# Side-chain substitutions in a minibinder against an IS200/IS605 family transposase

A cysteine, set between a tyrosine and a valine on a β-strand, marks the binding site on this IS200/IS605 family transposase from Candidatus Roizmanbacteria. Around it lies a sheet surface of nonpolar side chains and histidines, bordered by loops bearing arginine and lysine. All structures and outcomes described here are computed predictions, untested by experiment.

Target sequence: MNNKYKRLSHSVWLCTYHIVFCPKYRYGILEGKSEVFVRNQLYKLCGQKDQMAIEEINIQPDHVHLILSIPPKYSVSETMGYLKGKVAVRLFENQKELTRRYWGRHLWARGYCVSTVGLDEDKIKKYVKWQQQKEQQG

Starting minibinder, 83 residues: EEIEEEADDDGMRIFILGEEKIKVKDDDDDDDDNKLIKVTVFVLTPSGAGFNIEMVYDDDDDDDEKERWFELALLLAKLMDKQ

Here is the predicted structure of the unmutated complex.
């Protein structure tokens, strides 16, 4: 038996998440200069954290889809708070007309949607049980 | 009468697996009166793929805002299904 498992533990610690978040009320404000600024700041902020990396990003006017690698010492909740909070402050400083208009306190809706890549057979089995129960009740 | 599919958009089916309230300390806000809700959903796509998605949103969100979170969860599942 060799030591492959210990070396592979570092690659297993690289957790990749699919995350979607949006401006408050899902307003379509992420376009033009604002989209470019948000994109650049997300890359900069991730680069300031060791082993945190954007694998892919898609910014639409009303949402951001982020594929993000996060090292195990940070939770998704901590990471999103860091990214969303810093981006908001910096955007309002850069574009003061946004501050006066609608968003003086809150650029983003609080929260996010997140999933990891992969199949989960146990979840599929729970879905089947849930479906059967719902049909029996209905 | 047909039973309407829950949150079925584009042939997607979404099922709520669990809900829990979370208290979160926000670094950008000293006063954290707001609580978050984590709702775990399972989304089944028309292709037969299934995704476990955690939606985290404000406890004070109204029904329209909550609906937007469900729409975002469906969107996320759709994006992952294309990969």
């Amino acid at each position: 038996m060799n030591n492959k498992y210990k070396r592979l533990s570092h690659s297993v610690w690289l957790c990749t998440y699919h995350i979607v978040f949006c401006p408050k009320y899902r307003y379509g404000i992420l376009e033009g200069k604002s989209e470019v600024f948000v994109r650049n700041q997300l890359y900069k902020l991730c680069g300031q954290k060791d082993q945190m990396a954007i694998e892919e990003i898609n910014i639409q006017p009303d949402h951001v889809h982020l594929i993000l690698s996060i090292p195990p010492k940070y939770s998704v909740s901590e990471t999103m708070g860091y990214l969303k909070g810093k981006v908001a402050v910096r955007l309002f400083e850069n574009q003061k007309e946004l501050t006066r208009r609608y968003w003086g306190r809150h650029l983003w809706a609080r929260g996010y949607c997140v999933s990891t890549v992969g199949l989960d057979e146990d979840k599929i089995k729970k879905y089947v049980k849930w479906q059967q129960q719902k049909e029996q009740q209905g | 009468e047909e039973i309407e599919e829950e949150a079925d958009d584009d042939g997607m089916r979404i099922f709520i697996l669990g809900e829990e309230k979370i208290k979160v300390k926000d670094d950008d806000d000293d006063d954290d009166d707001n609580k978050l809700i984590k709702v775990t959903v399972f989304v089944l796509t028309p292709s037969g793929a299934g995704f476990n998605i955690e939606m985290v949103y404000d406890d004070d969100d109204d029904d329209d805002e909550k609906e937007r979170w469900f729409e975002l969860a469906l969107l996320l599942a759709k994006l992952m299904d294309k990969q």

The cysteine is target Cys113. The binder's fourth strand runs beside it, with binder Asn52, Glu54 and Val56 making backbone hydrogen bonds to target Ser115, Val114 and Tyr112, respectively, while the binder's helix covers the neighboring sheet. Each candidate is made from the working design, the best one so far, and compared with it.

## 1. Glu71 to Asn

Glu71, on the binder helix, forms a salt bridge with target Arg26. Its replacement by asparagine is computed to be neutral and is not kept. Asn71 only grazes the arginine, and binder Phe42 and Asp58 lose their packing against target Ile124 and Arg110, respectively. The salt bridge appears dispensable.

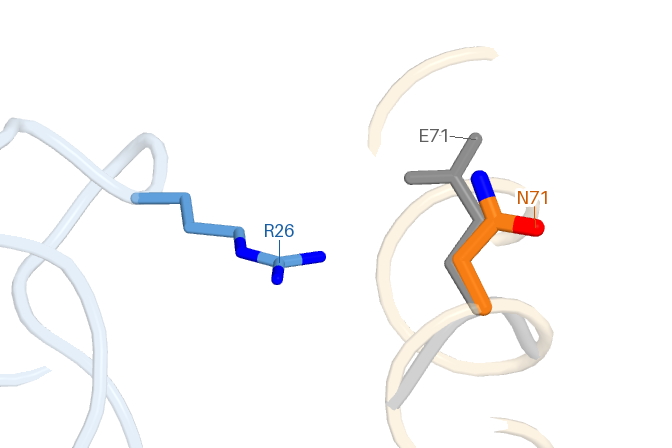
Glu71 to Asn, with the old side chain in gray, the new one in orange and target Arg26 in blue. Throughout, dashed lines are the polar contacts of just the one model drawn; the description keeps to bonds found in a majority of the models.

## 2. Asp60 to Lys

Binder Asp60 sits in an aspartate-rich loop and has no lasting contact with the target. Lysine here is predicted to improve binding, and this candidate becomes the working design. Lys60 also stays clear of the target, although binder Trp69 gains contact with target Arg110. Reduced repulsion within the acidic loop may help, but no direct contact explains the gain.

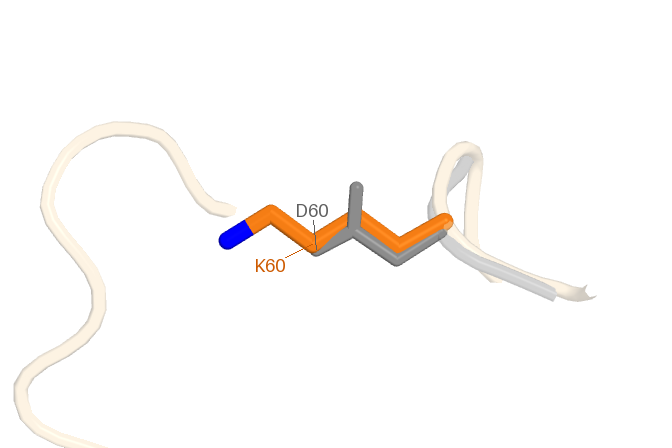
Asp60 to Lys, with no target residue near enough to draw.

## 3. Ile53 to Trp

Ile53, on the binder's fourth strand, lightly brushes target Cys113, Val114 and Ser115. Tryptophan is predicted to impair binding severely, and isoleucine stays. The candidate cannot be placed reliably on the target, so its contacts are unknown. The large indole may leave too little room for the strands to pair.

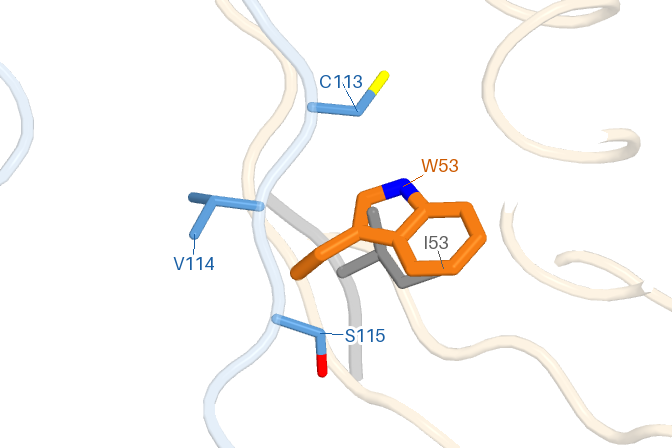
Ile53 to Trp, laid onto the earlier design's pose beside target Cys113, Val114 and Ser115.

## 4. Lys82 to Arg

Lys82, near the end of the binder helix, has no persistent partner on the target. Arginine leaves predicted binding about the same and is not adopted. It finds no partner either, as might be expected of a charge-conserving substitution outside the interface.

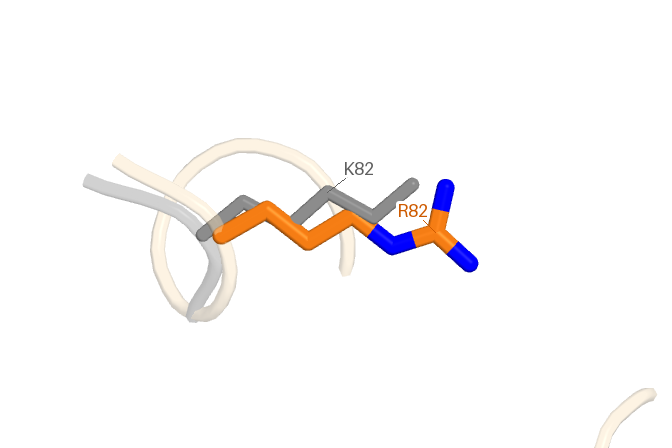
Lys82 to Arg, with the old binder laid onto the new pose and no target residue in range.

## 5. Leu72 to Tyr

Leu72 projects from the binder helix against target Val20, Cys22 and Arg26. Tyrosine is computed to be strongly unfavorable and is discarded. The ring keeps target Val20 and Cys22 but exchanges Arg26 for His63 and Cys113. Binder Arg68 leaves target Tyr25 and lies near the like-charged Arg26, while binder Trp69 trades target Ala109 and Arg110 for Cys22. Tyrosine seems too large to fit without disturbing its neighbors.

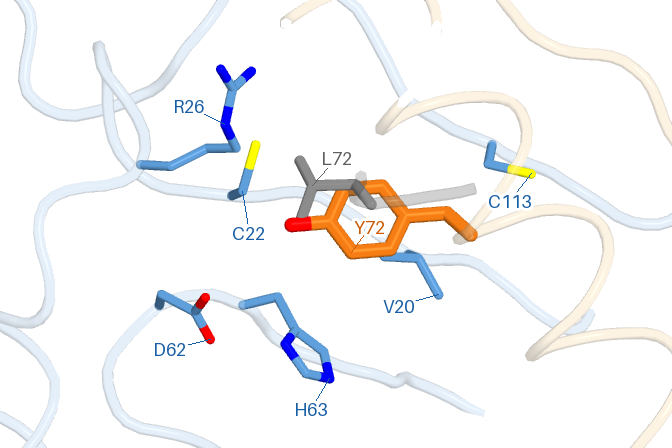
Leu72 to Tyr among target Val20, Cys22, Arg26, Asp62, His63 and Cys113.

## 6. Trp69 to Ser and Gln83 to Ser

Trp69, on the binder helix, lies across the target segment from Ala109 to Cys113. The binder's terminal Gln83 skims target His18, Glu56, His65 and Ile67. Together the two serines are predicted to impair binding greatly, and neither is kept. Ser69 retains only a faint contact with target Cys113, and Ser83 has no stable one. The binder shifts, and its Leu72 loses target Cys22 and Arg26. Loss of the broad indole surface is a plausible cause, although neither substitution is tested alone.

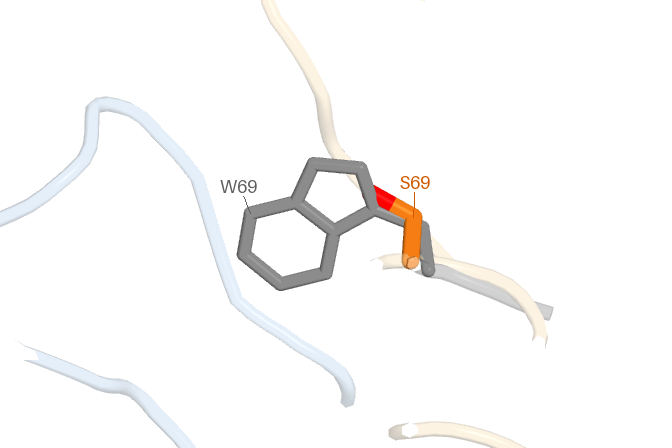
Trp69 to Ser, with the old binder laid onto the new pose and no target residue close enough to show.

## 7. Arg68 to Met and Leu79 to Tyr

Toward opposite ends of the binder helix, Arg68 rests against target Tyr25 and Leu79 against target His65. The pair of substitutions is computed to be favorable, and both enter the working design. Met68 lies against target Cys22 and Arg26. Tyr79 keeps target His65, adds packing with His63, and hydrogen-bonds to Asn58 and His63. Methionine removes a positive charge beside a basic loop, and tyrosine brings a hydroxyl to a polar patch; either or both could account for the gain.

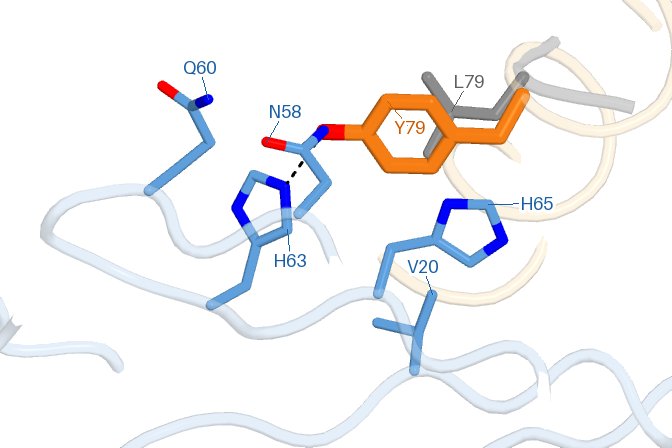
Leu79 to Tyr, with the old binder laid onto the new pose, near target Val20, Asn58, Gln60, His63 and His65.

## 8. Leu36 to Phe and Ile53 to Val

Leu36, on the binder's third strand, leans on target Arg110, while binder Ile53 grazes target Cys113 through Ser115. Predicted binding is essentially unchanged, and the working design stands. Both new side chains keep the contacts of the old, suggesting that these modest changes in nonpolar bulk are easily accommodated.

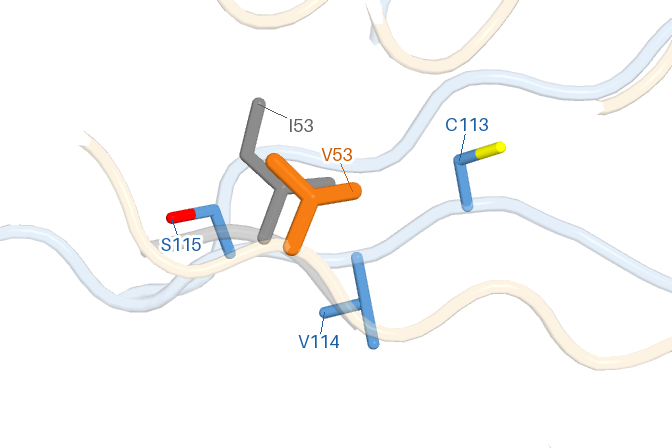
Ile53 to Val beside target Cys113, Val114 and Ser115.

## 9. Lys35 to Leu

Lys35, also on the binder's third strand, makes marginal contact with target Arg110. Leucine is computed to be neutral and is not carried forward. Its contact is just as slight, so the lysine is probably too peripheral for its charge to matter much.

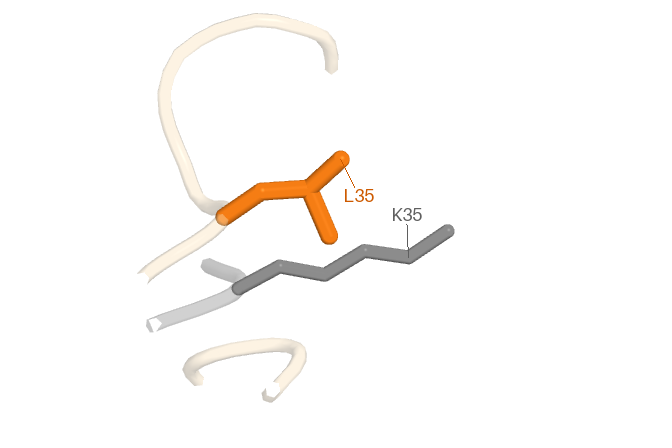
Lys35 to Leu, with no target residue within drawing distance.

## 10. Asn52 to Asp and Ile53 to Val

On the binder's fourth strand, Asn52 makes a backbone hydrogen bond to target Ser115, and Ile53 brushes target Cys113 through Ser115. This candidate has little predicted effect on binding and is set aside. Those contacts persist, and Asp52 adds a salt bridge to target Lys123. The cost of drawing the charges out of water may offset their attraction.

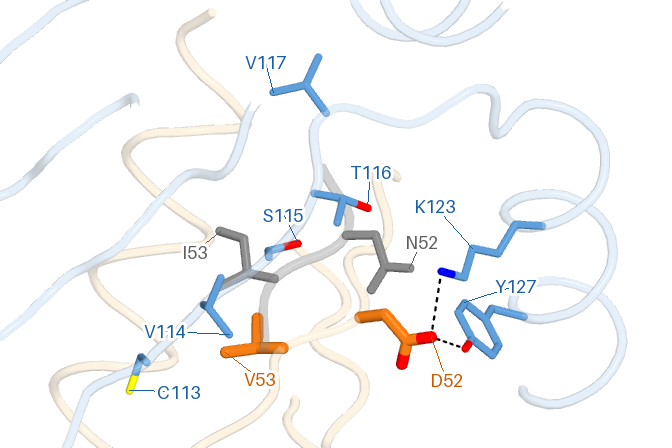
Asn52 to Asp and Ile53 to Val, with target Cys113 through Val117, Lys123 and Tyr127.

## 11. Ile53 to Val

Binder Ile53, in glancing contact with target Cys113, Val114 and Ser115, now changes alone. The substitution is computed to be neutral, and isoleucine remains. Valine touches the same residues lightly. Both side chains are β-branched and suit a strand, which may explain why valine is tolerated where tryptophan is not.

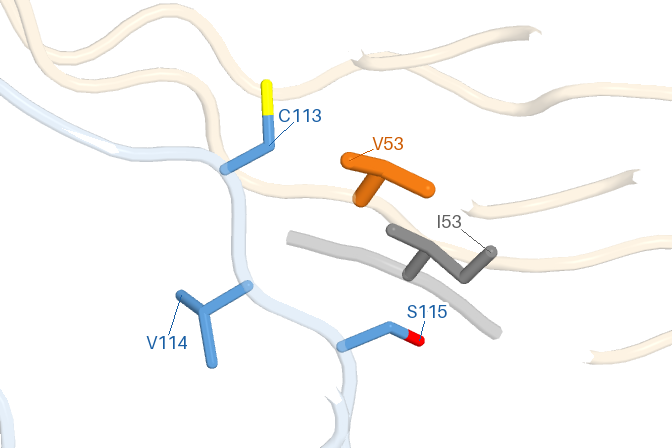
Ile53 to Val next to target Cys113, Val114 and Ser115.

## 12. Asp29 to Asn and Asp32 to Ala

Neither of these binder loop aspartates holds a consistent target contact in the working design, although Asp32 pairs with target Arg110 in the starting model. Removing both charges makes no appreciable difference to predicted binding, and the candidate is not retained. The new residues also stay free of the target, so this loop seems to contribute little.

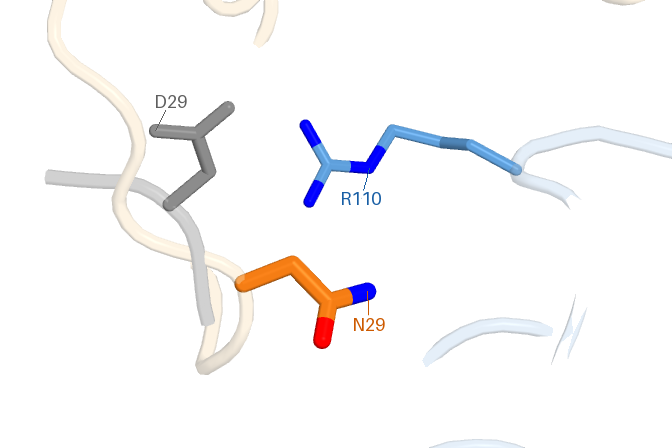
Asp29 to Asn, shown with target Arg110.

## 13. Asp32 to Ala and Leu36 to Phe

In the binder, loop residue Asp32 lacks a regular partner, whereas strand residue Leu36 meets target Arg110. The combination is computed to be neutral and is left out. Ala32 remains unengaged and Phe36 takes over the contact with the arginine, apparently an even exchange.

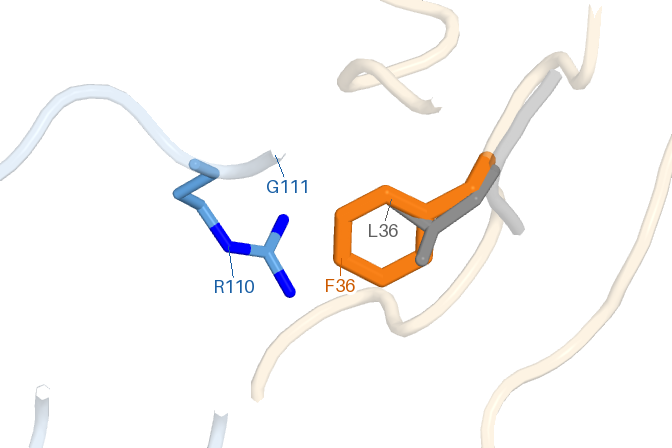
Leu36 to Phe near target Arg110 and Gly111.

## 14. Asp27 to Gly

Asp27 lies in the same acidic binder loop, without sustained target contact. With glycine, predicted binding holds level, and the working design is unchanged. Gly27 forms no lasting contact either, suggesting that neither charge nor added flexibility matters much here.

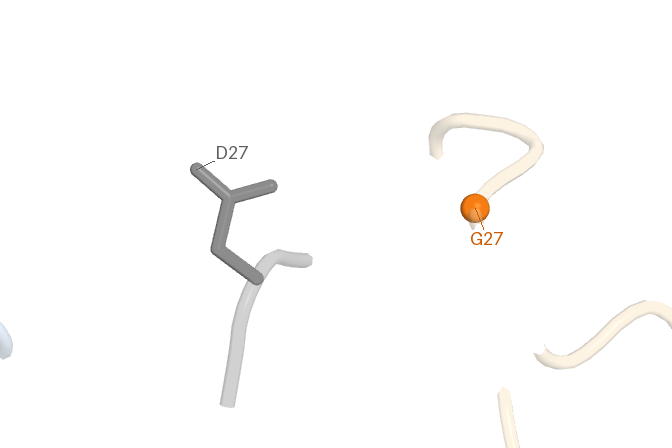
Asp27 to Gly, with the old binder laid onto the new pose and no target residue nearby.

## 15. Glu71 to Asp and Leu76 to Phe

On the binder helix, Glu71 pairs with target Arg26, and Leu76 nestles among target His18, Val20, Cys113 and Val114. The candidate is predicted to impair binding sharply and is rejected. Asp71 scarcely reaches the arginine. Phe76 keeps the leucine's partners and adds target Ser115, but binder Trp69 and Tyr79 lose packing against target Arg110 and His63, respectively. Because candidate 1 loses the same salt bridge harmlessly, crowding by phenylalanine is a reasonable suspicion, though neither substitution is isolated.

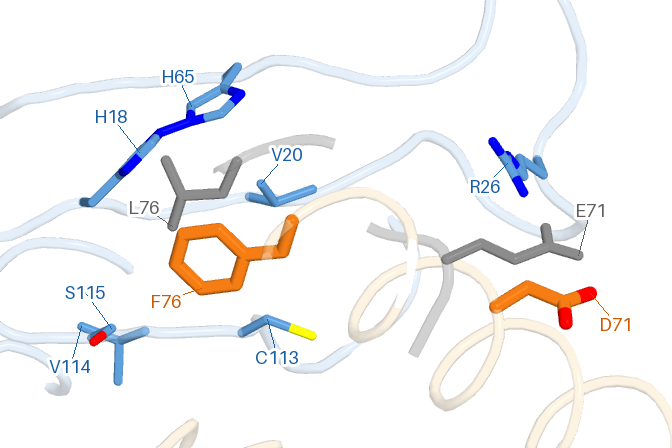
Leu76 to Phe and Glu71 to Asp, with target His18, Val20, Arg26, His65 and Cys113 through Ser115.

## 16. Ile53 to Val and Glu71 to Trp

Binder Ile53 skims target Cys113 through Ser115, and binder Glu71 makes its salt bridge to target Arg26. The two substitutions are computed to be neutral together, and neither is adopted. Val53 still grazes target Cys113 and Val114, Trp71 lies against Arg26, and binder Phe42 gains target Val128. Position 71 probably has room for a large ring because it sits at the rim of the interface.

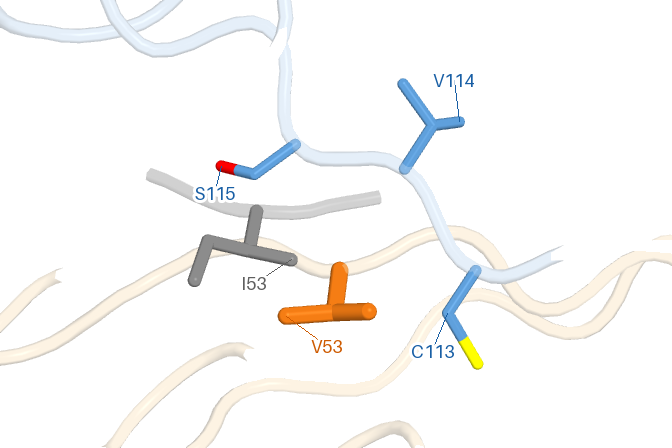
Ile53 to Val alongside target Cys113, Val114 and Ser115.

## 17. Leu36 to Phe

Binder Leu36, which rests on target Arg110, is replaced on its own. Phenylalanine is predicted neither to improve nor to impair binding appreciably, so leucine stays. The ring contacts the same arginine, and either nonpolar side chain seems to serve.

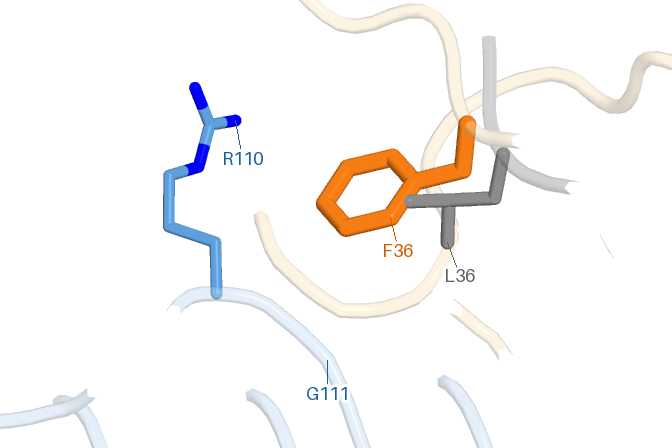
Leu36 to Phe beside target Arg110 and Gly111.

## The resulting design and what the target favors

The best design overall is candidate 7, which carries Asp60 to Lys, Arg68 to Met and Leu79 to Tyr. It is predicted to bind better than the starting design, and its interface is modelled with confidence.

Final sequence: EEIEEEADDDGMRIFILGEEKIKVKDDDDDDDDNKLIKVTVFVLTPSGAGFNIEMVYDDKDDDDEKEMWFELALLLAKYMDKQ

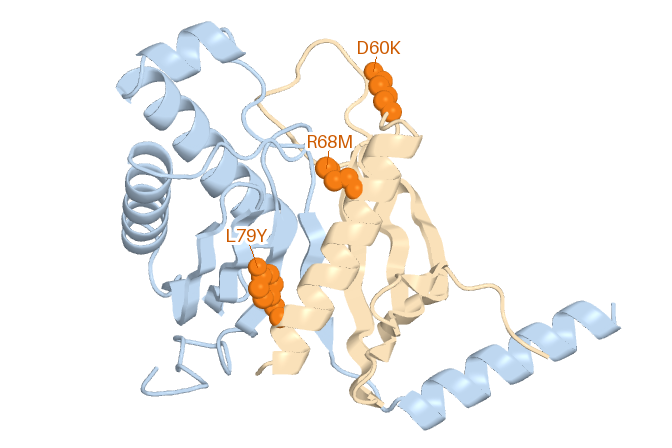
The whole final complex, with the target in pale blue, the binder in pale orange and the side chains that differ from the start as orange spheres.

The predictions favor a binder that pairs a strand with target Tyr112 through Ser115, using the backbone at binder positions 52, 54 and 56, with a compact isoleucine or valine at 53. The helix supplies the nonpolar core: binder Trp69 spans target Ala109 through Cys113, and binder Leu72 and Leu76 flank target Val20. Binder Met68, beside target Cys22 and Arg26, and binder Tyr79, hydrogen-bonded to target Asn58 and His63, are favored as a pair. Lysine is preferred to aspartate at binder position 60, despite making no lasting contact.

At the rim, binder positions 35, 36 and 71 and the loop aspartates at 27, 29 and 32 accept substitutions without predicted gain, and peripheral salt bridges appear to count for little. The changes to avoid, according to the predictions, are large shifts in size at the center of the binder's interface: tryptophan at 53, tyrosine at 72 and, with less certainty because each comes with a second substitution, phenylalanine at 76 and serine at 69.